Designing a minibinder against a Chryseobacterium sorting domain

How can a helical protein grip a surface of strands and loops where greasy side chains lie among charged ones? Nonpolar groups gain from burial, while charges need compensation for the water they lose. This is the problem posed by the secretion system C-terminal sorting domain-containing protein from Chryseobacterium sp. PMSZPI. All structures and binding effects here are predicted by computer, and none is measured.

The target sequence: MITDIRVYPNPVKDILHISNTTSEDYKIFDMGGKLIDSGKLQRGTVNVSSLIKGAYMLQIGEIAKRFIKN

The 93-residue starting binder: DEDLLDIKNWLKKNSGKLRDYSEEELEKQPKVKKVSKKYGKIFEKYSGTIKGLKKAYKKLKKAAKKYSGEERKFVENILLMALMIYFSELLSQ

This is the structural model for those sequences.
Amino acid sequence: MITDIRVYPNPVKDILHISNTTSEDYKIFDMGGKLIDSGKLQRGTVNVSSLIKGAYMLQIGEIAKRFIKN
Amino acid sequence: DEDLLDIKNWLKKNSGKLRDYSEEELEKQPKVKKVSKKYGKIFEKYSGTIKGLKKAYKKLKKAAKKYSGEERKFVENILLMALMIYFSELLSQ
Repeated sequence: MITDIRVYPNPVKDILHISNTTSEDYKIFDMGGKLIDSGKLQRGTVNVSSLIKGAYMLQIGEIAKRFIKN
Repeated sequence: DEDLLDIKNWLKKNSGKLRDYSEEELEKQPKVKKVSKKYGKIFEKYSGTIKGLKKAYKKLKKAAKKYSGEERKFVENILLMALMIYFSELLSQ
């Protein structure tokens, strides 16, 4: 059974919230396929305030979600 | 649908093979970096619709045939990323 996650807000300015996760490990890729950040969620959140505005892929386990940084 | 079956089969063969490409690793591989610049905007161009998925799949699969070695692996990695996002979004509906 594949468990979906929710990623919010989208677009996001500073703090990305991730719910319904079974993994604490995350990776963020830019649209060019480059890994730009990775680590562990902090109480279900990731601070993305340092990211340049644009679209990104968040990977947690085998689930990937696209989000927009404003 | 023959296109969706082909996509499903490709994903089955390639799932679990997602590779991490850091900026440092791309700088060490100028051929791969050049490919990244050419194909890296696929996420922005194609929607999460079935039509968009089919277009992205056909475009990237055709592009991968032009390359071998690490360049081909990178193009296939972009294709895998696109498919992972699409199917994740489909599951959320």

Initially, M81, M84 and I85 in the binder's fifth helix lie across a target patch that includes M57 and A64, while the loop around binder Y21 runs beside target L35. Each variant is made from the best design so far and compared with it.

Our model estimates that D20A, in that loop, greatly boosts binding. The aspartate forms a salt bridge with target K27 and touches L35; alanine gives up K27 and rests against F29 and L35. A small nonpolar group probably suits these greasy neighbours better than a carboxylate. Elsewhere, binder S47 gains a hydrogen bond to target R66. D20A is carried forward.

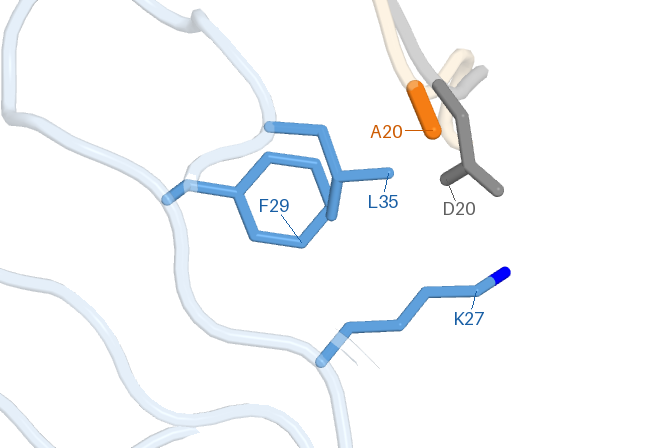
D20A near target K27, F29 and L35, with the old side chain gray, the new one orange and target residues blue. Dashes in these pictures mark polar contacts in a single prediction; the description keeps to bonds found in a majority of the models.

With F43L, in the third helix, the predicted hold on the target is much firmer. Both side chains contact target M31, but binder M81 now reaches M31 too, while leaving F29, and binder I78 and K8 meet target G32 and I2, respectively. The smaller leucine may let the helices settle around M31. F43L is kept.

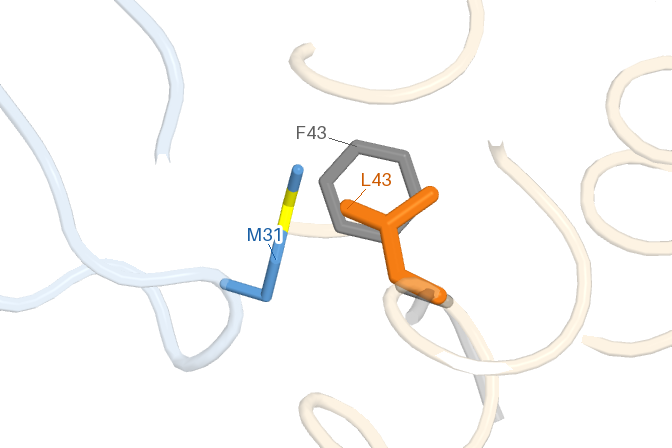
F43L beside target M31.

In the variant combining F74L and I85L, both in the fifth helix, the modelled interaction is strengthened. Position 74 withdraws from target G32 and G33 until it only grazes G32. Position 85 extends its contact from target M57 to M31, A64, K65 and R66, and binder Y21 gains a backbone hydrogen bond to target G33. Leucine's wider coverage is an appealing explanation, but neither mutation is tested alone. Both are kept.

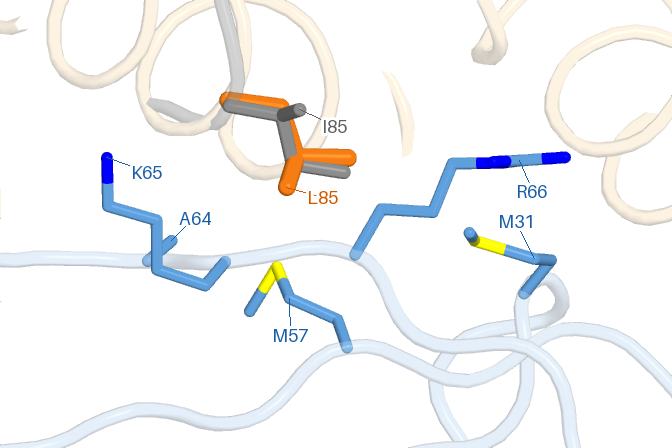
I85L among target M31, M57, A64, K65 and R66.

Predicted binding deteriorates after L85V. Valine retains target M57 and A64 but loses M31, K65 and R66, suggesting that it is too short to span the patch. Leucine stays.

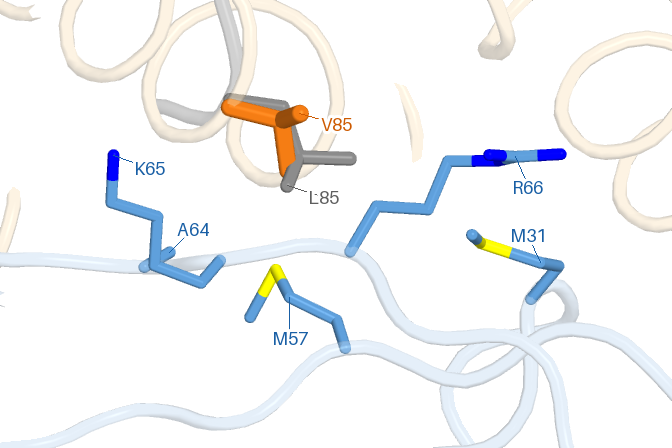
L85V among target M31, M57, A64, K65 and R66.

After I78T, in the fifth helix, the modelled interface is plausibly as stable as before. Isoleucine lies against target G32, whereas threonine merely brushes G32 and M31. This nonpolar contact seems to contribute little, and the mutation is not adopted.

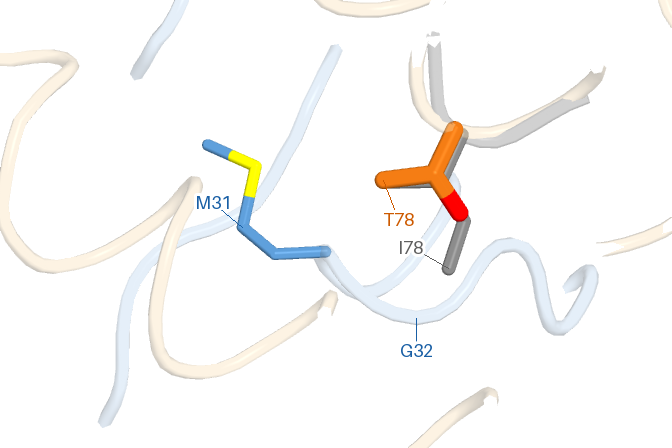
I78T near target M31 and G32.

Put simply, S15K in the first helix and R19E in the following loop together make the binder stick less tightly in the model. Lysine adds a salt bridge to the existing contact with target E62, while position 19 only skims target F29 and G33 with either charge. However, binder A20 loses target F29, and binder Y21 loses its backbone bond to target G33. Disturbing the loop may outweigh the new bridge, though neither mutation can be blamed alone. Both are dropped.

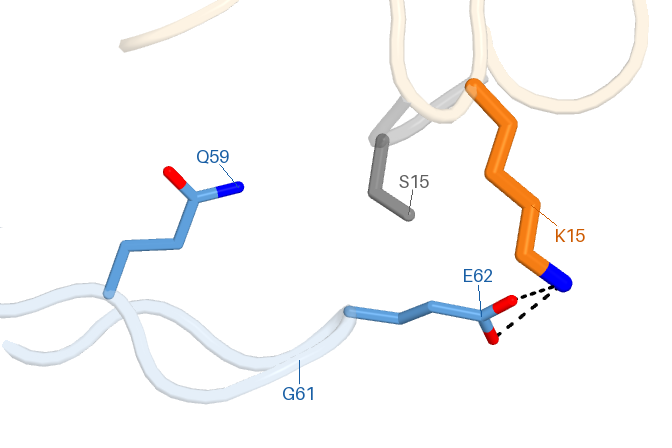
S15K near target Q59, G61 and E62.

Our model estimates that G48Q, in a loop, leaves binding essentially unchanged. Glutamine leans against target R66, which glycine hardly reaches, but binder L85 loses target M31. The two effects may cancel, and glycine stays.

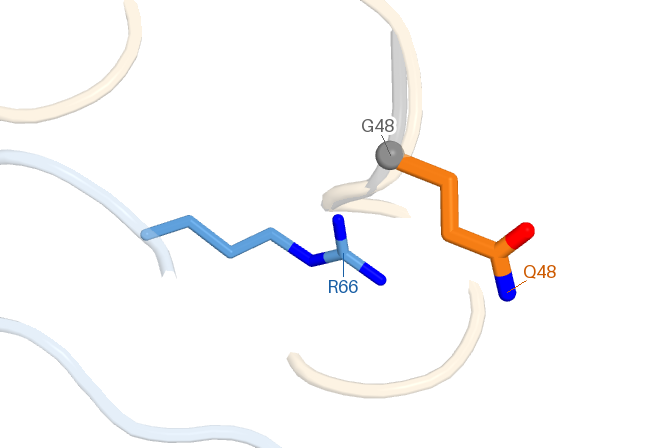
G48Q beside target R66.

With L74H, the predicted hold is neither firmer nor looser. Where leucine grazes target G32, histidine hydrogen-bonds to its backbone and contacts G33. Meanwhile, binder Y21 loses its bond to target G33, so one hydrogen bond may simply replace another. Leucine is retained.

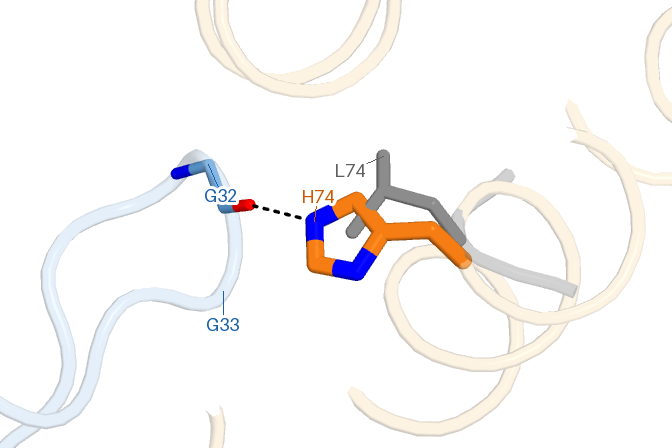
L74H beside target G32 and G33.

In the L91F variant, near the binder's C terminus, the computed interaction is preserved. Leucine only skirts target I2, D4 and I63; the larger ring settles against them and T3. The contacts do not explain why this brings no gain. The mutation is set aside.

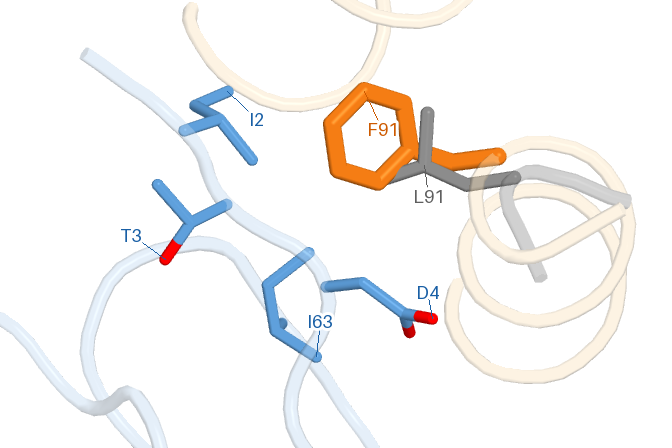
L91F near target I2, T3, D4 and I63.

Predicted binding remains comparable after L85M. Methionine keeps leucine's contacts with target M31, M57, A64 and R66, and although it loses K65, binder E89 forms a salt bridge with that lysine. Another long nonpolar side chain apparently serves equally well, so leucine stays.

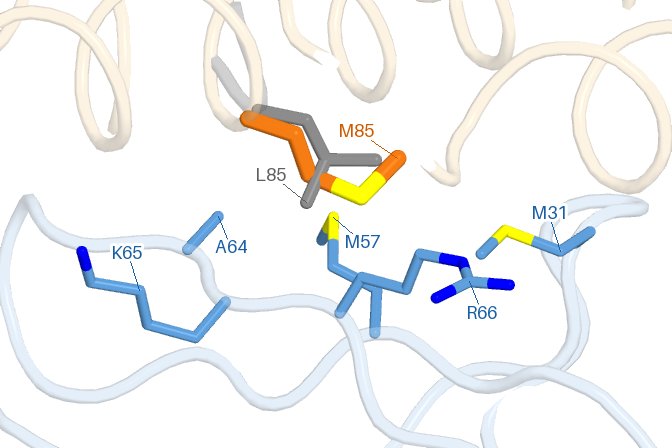
L85M among target M31, M57, A64, K65 and R66.

After A82W, in the fifth helix, the modelled interface is plausibly less stable. Neither residue makes lasting contact with the target, so contacts offer no explanation. The bulky ring might crowd the binder's own helices. Alanine is kept.

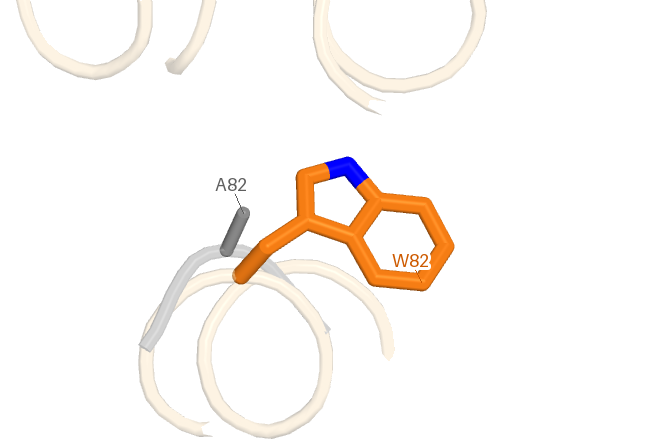
A82W, with no target residue close enough to be drawn.

Put simply, Y21F is expected to make the binder stick much as before. This loop residue keeps its backbone hydrogen bond to target L35 and loses the one to G33. Since these are main-chain bonds, the tyrosine hydroxyl seems dispensable, but removing it gains nothing and Y21 remains.

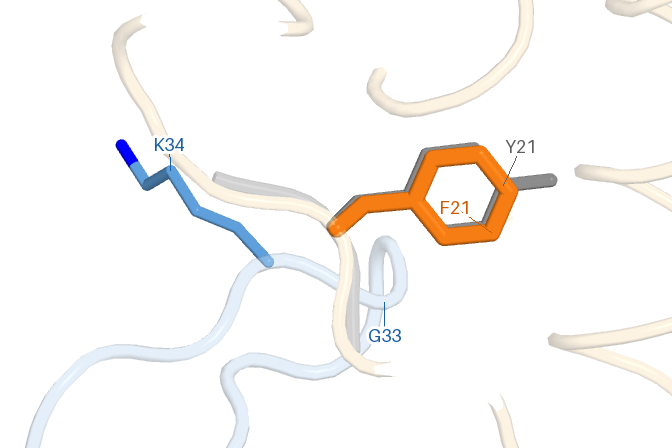
Y21F near target G33 and K34.

Our model estimates that M84R diminishes binding. Methionine lies against target Q59 and A64, while arginine makes only glancing contact with them, G61 and E62. It forms no salt bridge with that glutamate, and several contacts elsewhere disappear, including binder L85 with target M31. A charged group probably sits poorly where methionine fits snugly. M84 stays.

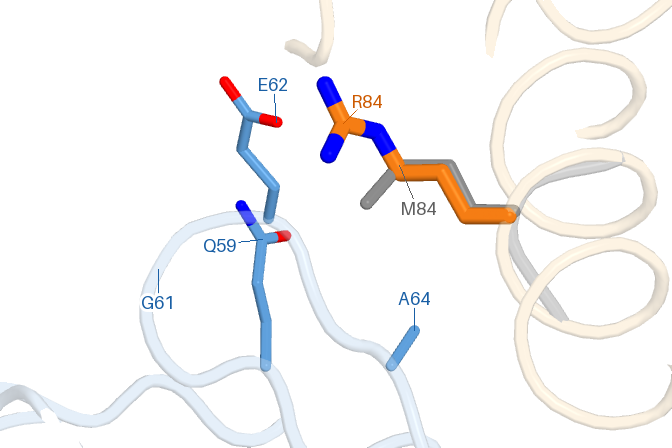
M84R near target Q59, G61, E62 and A64.

With E23Q, in the second helix, the predicted hold is about as firm as before. Glutamine still lies along target K34 and replaces the salt bridge with a hydrogen bond. A neutral polar partner appears sufficient, though no better, and glutamate is retained.

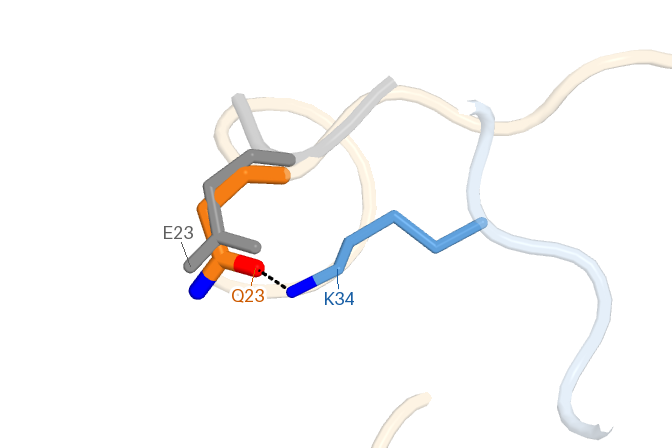
E23Q beside target K34.

In the S47E variant, the modelled interaction is weakened. Serine, in the third helix, hydrogen-bonds to target R66. Glutamate could in principle pair with that arginine, yet it finds no stable contact, and binder L85 loses target M31. Fit seems to matter more here than opposite charge, and serine stays.

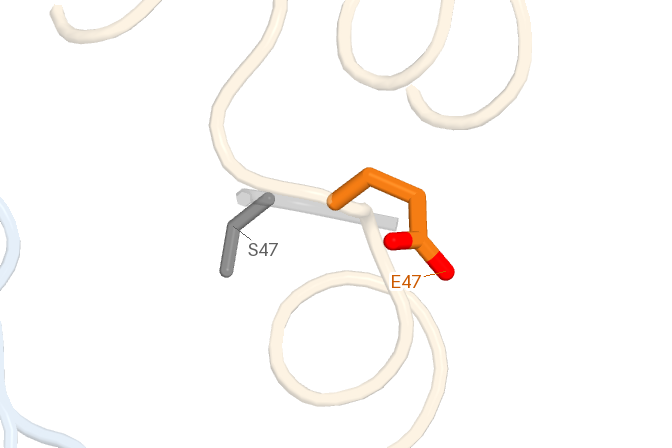
S47E, with the old binder laid onto the new pose and no target residue close enough to be drawn.

Predicted binding remains comparable after L18I. Either loop side chain rests against target F29, suggesting that the ring accepts both nonpolar shapes. Nearby, target Q59 loses binder M84 but gains a hydrogen bond to the backbone of binder S15. Leucine is kept.

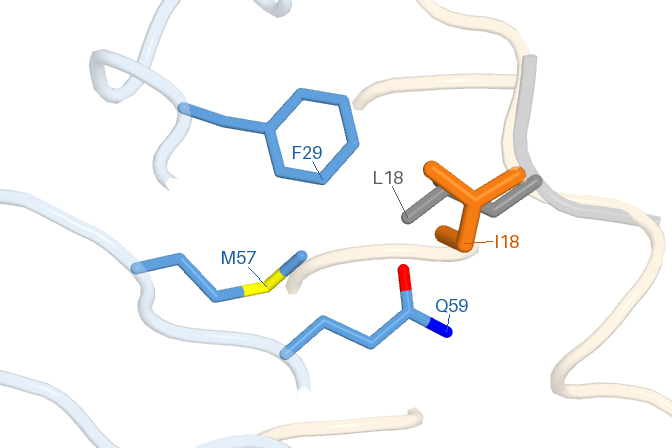
L18I near target F29, M57 and Q59.

After L85T, the modelled interface is plausibly far less stable. Threonine holds only target M57, losing M31, A64, K65 and R66, and binder M84 also slips off target A64. Threonine is about valine's size, so its larger penalty probably reflects a hydroxyl placed against a greasy patch. The mutation is discarded.

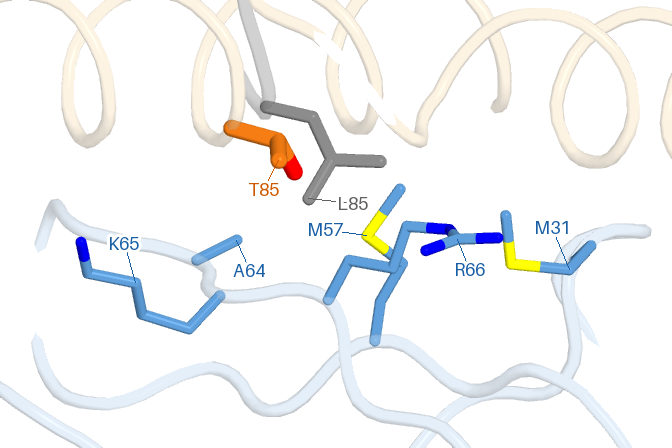
L85T among target M31, M57, A64, K65 and R66.

The best design overall carries D20A, F43L, F74L and I85L. It is predicted to bind far better than the start, with a confidently modelled interface.

Its sequence: DEDLLDIKNWLKKNSGKLRAYSEEELEKQPKVKKVSKKYGKILEKYSGTIKGLKKAYKKLKKAAKKYSGEERKLVENILLMALMLYFSELLSQ

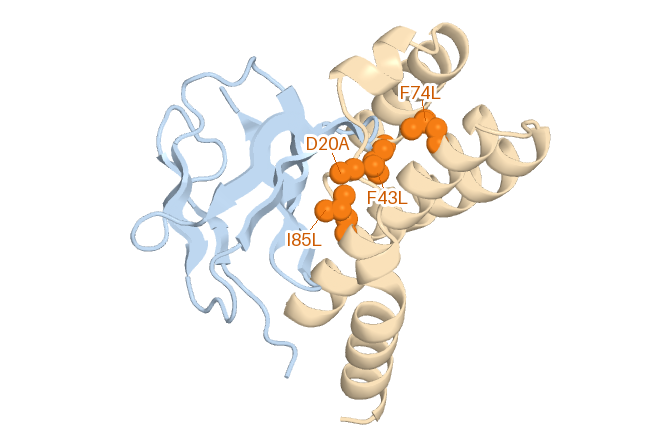
The final complex, with the target pale blue, the binder pale orange and side chains that differ from the start shown as orange spheres.

The predictions favor nonpolar coverage of target M31, M57 and A64 by binder positions 43, 81, 84 and 85. Position 85 needs a long nonpolar side chain, leucine or methionine; position 43 prefers leucine to phenylalanine, and 84 prefers methionine to arginine. Beside target F29, they favor alanine over aspartate at 20 and accept leucine or isoleucine at 18.

Around this core, the favored design hydrogen-bonds through the backbone of binder 21 to target L35, offers target R66 a serine at 47, and meets target K34 with glutamate at 23, where glutamine also serves. The predictions argue against short or polar residues at 85, tryptophan at 82, glutamate at 47 and the S15K and R19E pair. They give no reward for extra bulk at 48 or 91, or for adding a charge simply because the opposite one lies nearby.